# Designing a minibinder for integration host factor subunit alpha

How does a small helical protein cover an oily surface while satisfying the charges and backbone groups around it? That is the problem posed by this site on bacterial integration host factor subunit alpha, where helices and strands present phenylalanines and leucines among acidic and basic side chains.

The target sequence: MSALTKADLAEHLHETLDVSKRDAKQLVESFFEEIRHCLRENEQVKLSGFGNFDLRDKRERPGRNPKTGEEIPISARRVVTFRPGQKLKGRVDDGSSEREATGKA

The starting binder, 94 residues long: SIDEAFEEAEEAFIEEMLEEAREFISSPRGRRRGRELVEALRAAMEEAESVEEVREKVREEAEERGLDEFADMDGFELLMFAIFSVAAFREAEQ

Computed backbone of the complex, before any changes:
Amino acid sequence: MSALTKADLAEHLHETLDVSKRDAKQLVESFFEEIRHCLRENEQVKLSGFGNFDLRDKRERPGRNPKTGEEIPISARRVVTFRPGQKLKGRVDDGSSEREATGKA
Amino acid sequence: SIDEAFEEAEEAFIEEMLEEAREFISSPRGRRRGRELVEALRAAMEEAESVEEVREKVREEAEERGLDEFADMDGFELLMFAIFSVAAFREAEQ
Repeated sequence: MSALTKADLAEHLHETLDVSKRDAKQLVESFFEEIRHCLRENEQVKLSGFGNFDLRDKRERPGRNPKTGEEIPISARRVVTFRPGQKLKGRVDDGSSEREATGKA
Repeated sequence: SIDEAFEEAEEAFIEEMLEEAREFISSPRGRRRGRELVEALRAAMEEAESVEEVREKVREEAEERGLDEFADMDGFELLMFAIFSVAAFREAEQ
């Protein structure tokens, strides 16, 4: 199983939508850059129905070299995690009506 | 730095969103609506002159197509899910 990358996403767009590699790449990169920008501003990033990117400051704490048992402090750092939320599949399969939007001019 | 901290979250996010898209298109109804979302993105990219405009256009196209499943998403979220839906369809075709 190979992990997808941003470059893979852009290539899929290029191939499927018949758009330039440059435009596909710019689209994907701009999406991820927007998230990075918000996190740099110390803001939570919410993606409704999909989850959140959380930013946490982890303080220095004791740690240990597993090979030698030598104590090596774990340094303070900032950690970003993505926490999944509700999934979209329930919206499609739970019987929500799809018919009311018809007939608009 | 945030950039370095984000790289691991980015990989987890990509994996999770691809899985969400796979699950969404796994049913006949979800597959049909997912293809319509992909077509909305195609139309938006044909008309838009900037990434910001793509976000606005894809929302408009989805509304015109009656894609109520996505009504709670703003253009940023909808663009995201459209991107991952393309990847999920490509994977399913292999």

Every structure and outcome here is a computed prediction, and none has been confirmed by experiment. Each round mutates the working design, the best binder so far, and is judged against it.

## Round 1: I2W, F84Y and R90K

Binder I2 rests against target R40 and R78, F84 touches target L9, and R90 forms a salt bridge with target E15. Could I2W, F84Y and R90K tighten the binder's hold?

No, the predicted hold is looser. W2 shifts toward target L55 and V80, while Y84 and K90 keep the old partners. Binder M17 loses target F82, but the contacts single out no culprit.

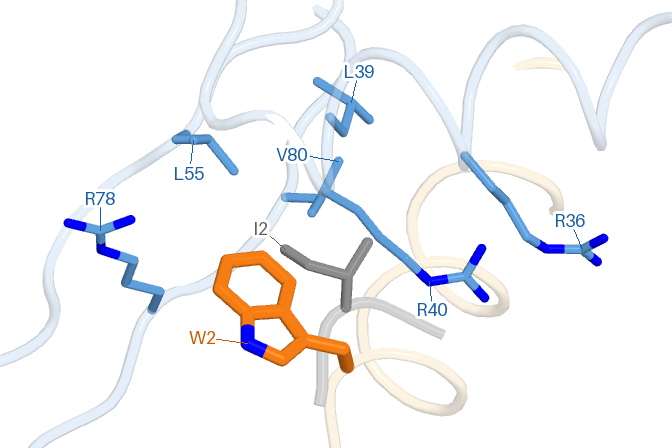
I2W near target R40, L55, R78 and V80, with the old side chain gray, the new one orange and target residues blue. These views use one predicted model apiece and draw its polar contacts as dashes; some don't hold up in repeat predictions, and the text doesn't count them.

## Round 2: D3N, F13Y and F76R

Binder D3 pairs with target R40, F13 nestles among target F31, F32, L47, F53 and F82, and F76 meets target F31, E34, I35 and L47. Do D3N, F13Y and F76R make a stronger partner?

No, the prediction is an equivalent one, so the working design stays. N3 loses the salt bridge, Y13 leaves target L47, and R76 trades some nonpolar contact for a salt bridge with target E34. Gains and losses may cancel.

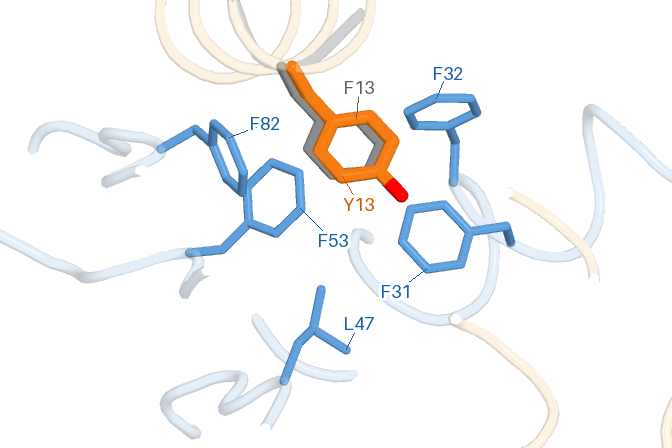
F13Y among target F31, F32, L47, F53 and F82.

## Round 3: R42A and E69L

Binder R42, in helix 2, hydrogen-bonds to the backbone of target T16 and L17, while loop residue E69 contacts target R91 and V92. What happens to affinity with R42A and E69L?

Predicted affinity holds steady, and neither is kept. A42 only grazes target L17. L69 loses target V92 but retains a backbone hydrogen bond to target R91. Neither original side chain appears essential.

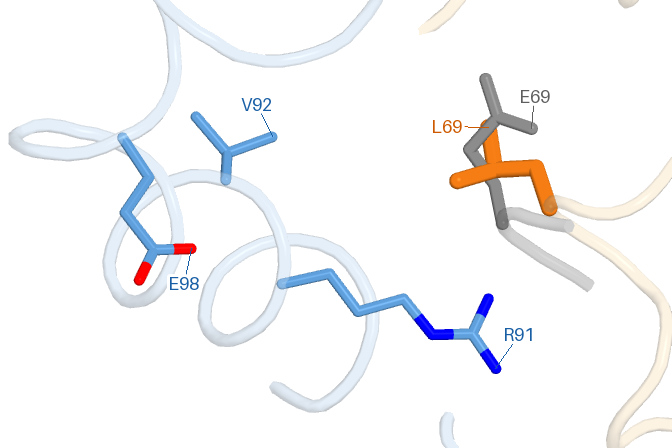
E69L near target R91, V92 and E98.

## Round 4: F13W and F84Y

Binder F13 projects from helix 1 into the target's aromatic cluster, and F84, in helix 4, meets target L9. Would you expect F13W and F84Y to help engagement?

No, they are predicted to hinder it. W13 gains target I35 but loses target F31 and L47, while Y84 keeps its partner. Binder A9 loses target F53 and T81, so the larger ring may displace helix 1, though the added hydroxyl at 84 could also cost something.

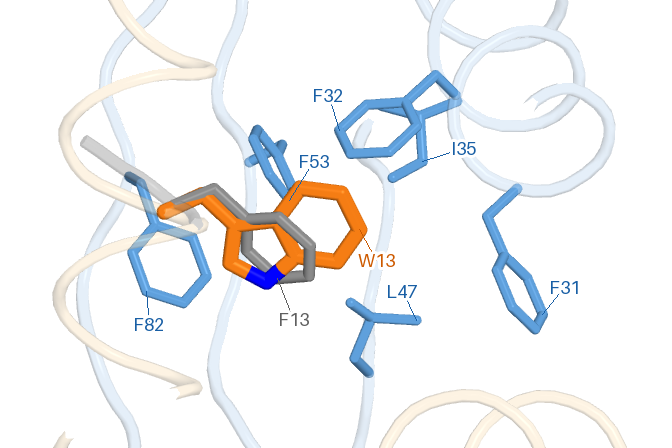
F13W among target F31, F32, I35, L47, F53 and F82.

## Round 5: A5G, I14R and E16H

Binder A5, just before helix 1, touches target V80. Within the helix, I14 meets target L4 and F32, and E16 pairs with target K87. Could A5G, I14R and E16H give a tighter hold?

Yes, the modelled hold tightens, and all three enter the working design. R14 hydrogen-bonds to the backbone of target L4, and H16 to that of target F50. G5 nearly leaves target V80, while binder E4 gains a backbone hydrogen bond to that residue and a salt bridge with target R77. Glycine's flexibility may let the loop settle along the strand, but the credit cannot be divided.

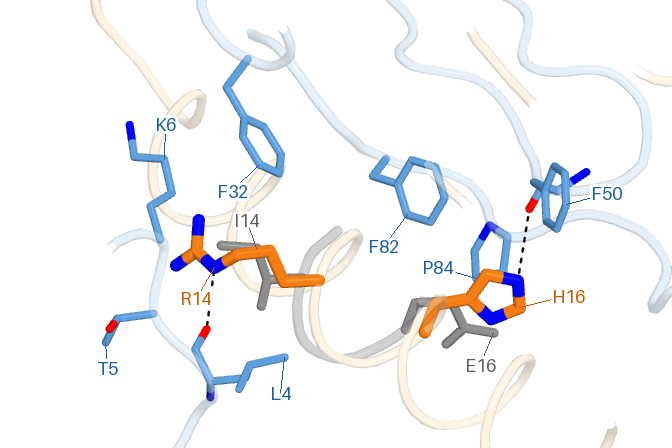
I14R and E16H with target L4, T5, K6, F32, F50, F82 and P84.

## Round 6: I83M and E91R

In binder helix 4, I83 contacts target L9, L13 and L27, and E91 has no steady partner. Do I83M and E91R give the target a stronger partner?

Yes, a stronger one is predicted, and both are carried forward. M83 exchanges target L9 for F31. Binder R91 forms a salt bridge with target D8 and a hydrogen bond to the backbone of target S2. A positive charge plausibly suits this spot, although methionine may contribute too.

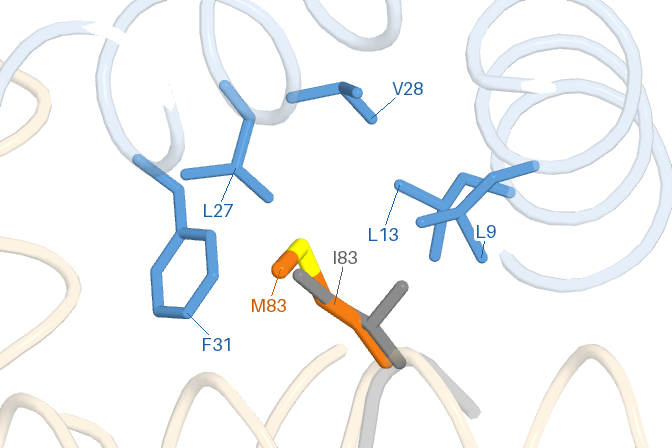
I83M among target L9, L13, L27, V28 and F31.

## Round 7: G5A, E46R and M80A

Binder G5 skims target V80, E46 makes no steady contact, and M80, in helix 4, lies against target F31, L47 and F50. How does affinity respond to G5A, E46R and M80A?

Predicted affinity falls. A80 reaches only target F31, probably leaving a hydrophobic gap, and R46 merely brushes target D18. A5 regains target V80 while binder E4 loses its strand contacts, another possible cost.

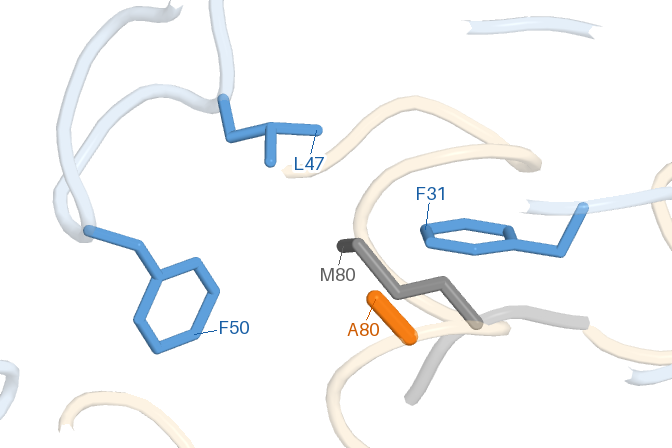
M80A beside target F31, L47 and F50.

## Round 8: G5A, M83I and E93A

Binder G5 lies near target V80, M83 touches target L13, L27 and F31, and E93 has no steady partner. Should G5A, M83I and E93A help the binder engage?

No, engagement is expected to suffer. I83 trades target F31 for L9, and A93 stays free. As A5 settles on target V80, binder E4 again loses the strand, suggesting that even a methyl group can alter this loop's fit.

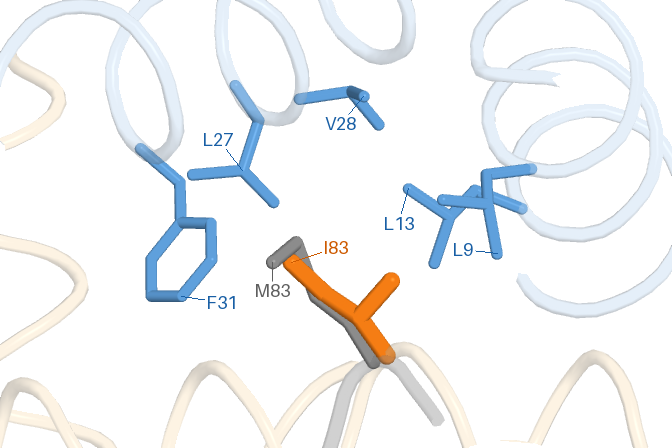
M83I among target L9, L13, L27, V28 and F31.

## Round 9: E15D, E77W and R91H

Binder E15 grazes target A3, E77 hydrogen-bonds to the side chain and backbone of target S48, and binder R91 engages target S2 and D8. Could E15D, E77W and R91H tighten the hold?

No, the predicted hold is far looser. W77 keeps target L47 but loses the hydrogen bonds, H91 only skims target L4 and H12, and D15 stays peripheral. Lost polar contacts are the likely cause: tryptophan cannot accept hydrogen bonds as a carboxylate does, and histidine is shorter than arginine and mostly neutral.

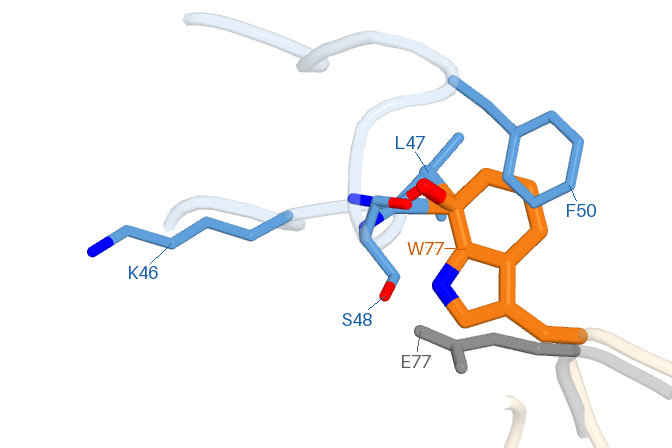
E77W beside target K46, L47, S48 and F50.

## Round 10: M73L and M83I

Binder M73, in a loop, touches target F50, while M83 meets target L13, L27 and F31. Do M73L and M83I make a stronger partner?

No, the computed result is an equivalent one, so both methionines stay. L73 keeps target F50, and I83 swaps target F31 for L9. Both positions seem to tolerate another aliphatic side chain, which points toward E91R as the likelier source of the gain in round 6.

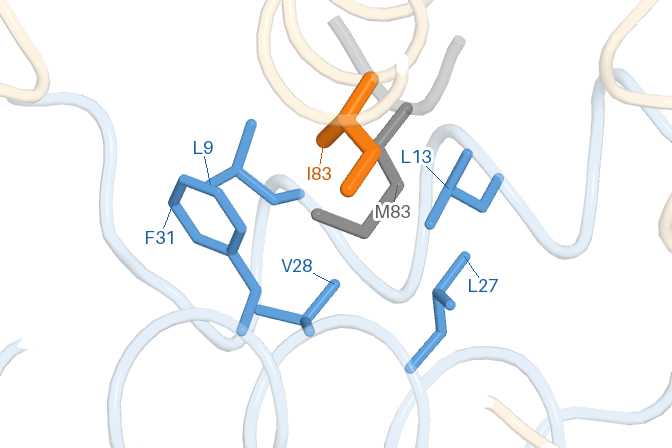
M83I with target L9, L13, L27, V28 and F31.

## Round 11: F81M and M83I

In helix 4, binder F81 leans on target F50, and M83 on target L13, L27 and F31. What do F81M and M83I do to affinity?

Predicted affinity drops. M81 finds no steady contact, and I83 touches target L9 and L27. Since M83I is tolerated in round 10, losing the aromatic contact at 81 is the more probable cause.

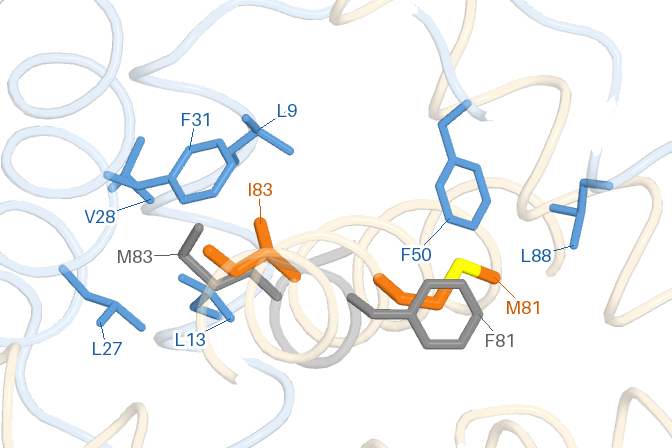
M83I and F81M with target L9, L13, L27, F31, F50 and L88.

## Round 12: R14I, H16E and R91E

Binder R14, H16 and R91 hydrogen-bond to the target backbone at L4, F50 and S2 respectively. Would you expect R14I, H16E and R91E to aid engagement?

No, they hinder it in the prediction. I14 and E16 retain nonpolar contacts, but those hydrogen bonds vanish, along with the salt bridge to target D8 and binder E4's strand contacts. These polar links appear to matter collectively.

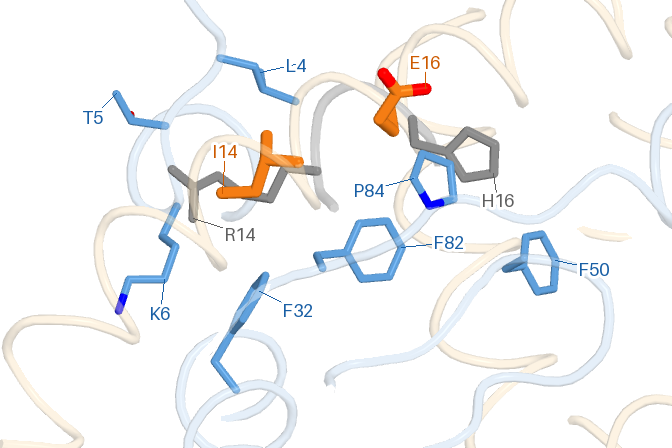
R14I and H16E with target L4, T5, K6, F32, F50, F82 and P84.

## Round 13: F13V, R14K and E23F

Along binder helix 1, F13 fills the target's aromatic cluster, R14 bonds to the backbone of target L4, and E23 touches target V92. Could F13V, R14K and E23F give a firmer hold?

No, the modelled hold loosens. V13 reaches only target F32 and F53, K14 preserves the hydrogen bond, and F23 has no steady partner. Valine probably underfills the cluster, though binder E4 also loses the strand.

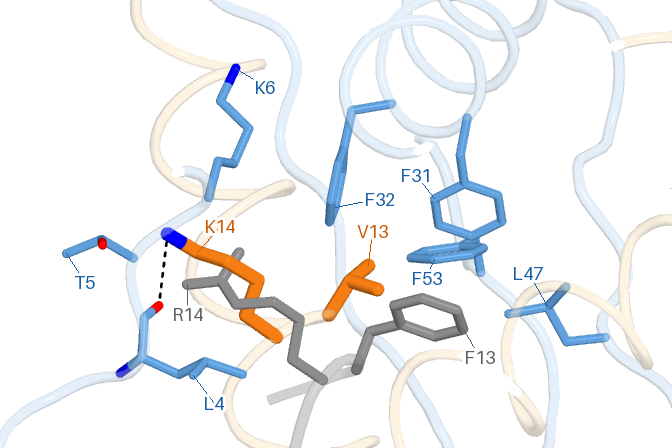
F13V and R14K with target L4, F31, F32, L47 and F53.

## Round 14: R14I and L18I

Binder R14 bonds to the backbone of target L4 and lies along target T5, K6 and F32, while L18 touches target L4. Do R14I and L18I make a stronger partner?

No, an equivalent one is predicted, and the working design is unchanged. Both isoleucines contact target L4. The hydrogen bond goes, as does binder R91's salt bridge with target D8, so neither seems indispensable. Nonpolar contact may compensate.

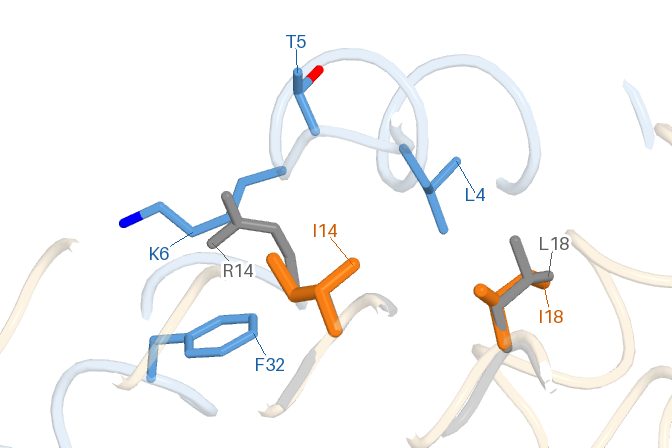
R14I and L18I beside target L4, T5, K6 and F32.

## Round 15: A9G, R55Y and F84M

Binder A9 tucks against target F53, V80, T81 and F82. R55, in helix 3, pairs with target E34, and F84 covers target L4 and L9. How does affinity change with A9G, R55Y and F84M?

Predicted affinity falls sharply. G9 scarcely reaches its neighbours, Y55 loses the salt bridge, M84 keeps only target L4, and binder E4 leaves the strand. Glycine may both open a cavity and destabilize helix 1, but any of the three could contribute.

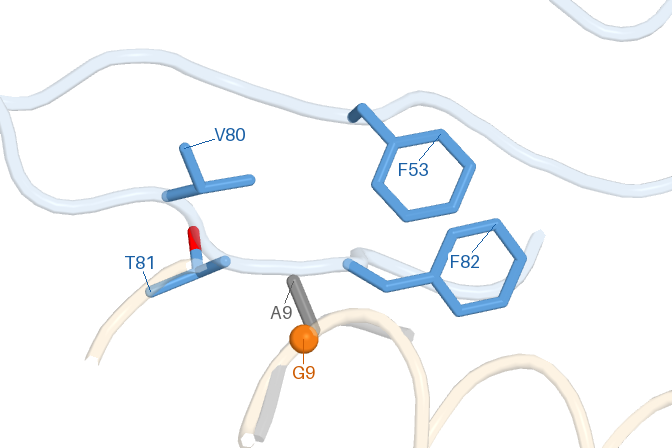
A9G against target F53, V80, T81 and F82.

## Round 16: H16E, M83I and R90A

Binder H16 bonds to the backbone of target F50, M83 meets target L13, L27 and F31, and R90 pairs with target E15. Should H16E, M83I and R90A help engagement?

No, they are predicted to hinder it. E16 loses the hydrogen bond, A90 loses the salt bridge, and I83 touches target L9 and L27. Binder E4's strand contacts also disappear. Given round 10, the polar losses are the likelier explanation.

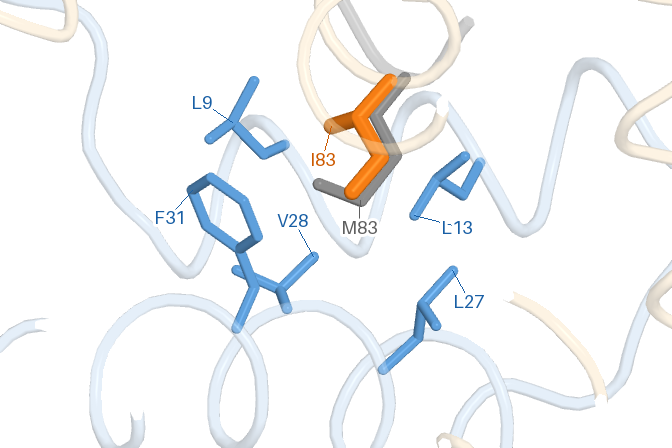
M83I beside target L9, L13, L27, V28 and F31.

## What this target wants from a binder

The best design is the one from round 6, carrying A5G, I14R, E16H, I83M and E91R. It is predicted to bind far better than the start, with a confidently modelled interface.

Its sequence: SIDEGFEEAEEAFREHMLEEAREFISSPRGRRRGRELVEALRAAMEEAESVEEVREKVREEAEERGLDEFADMDGFELLMFAMFSVAAFRRAEQ

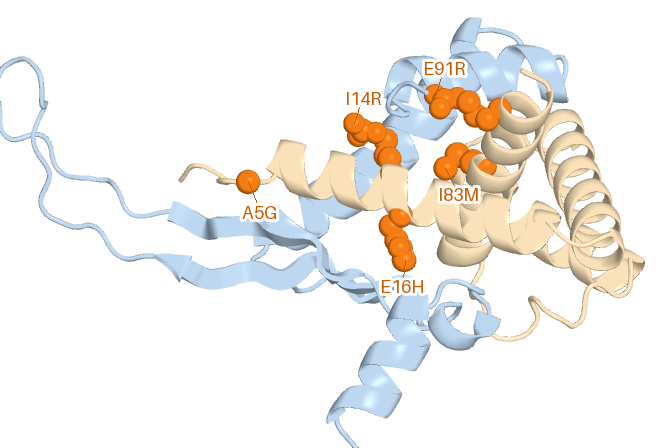
The final complex, with the target pale blue, the binder pale orange and side chains that differ from the start as orange spheres.

The predictions favor a closely fitted hydrophobic core on binder helices 1 and 4: small A9 against the target's strands, F13 in its aromatic cluster, long M80 and aromatic F81 by target F50, and F84 over target L4 and L9. Binder position 13 appears to tolerate tyrosine, 73 leucine, and 14 and 83 isoleucine.

Around that core, they favor polar partners: binder H16 for the backbone of target F50, E77 for target S48, and arginines at 55, 90 and 91 for target E34, E15 and D8. Glycine at binder position 5 may help E4 lie along the target's strand, though it does not guarantee that contact.

They disfavor combinations that shrink binder positions 9 or 80, put valine or tryptophan at 13, replace the phenylalanines at 81 or 84, or strip polar contacts from 16, 77, 90 and 91. Because every round changes several residues, each single-position preference remains an inference.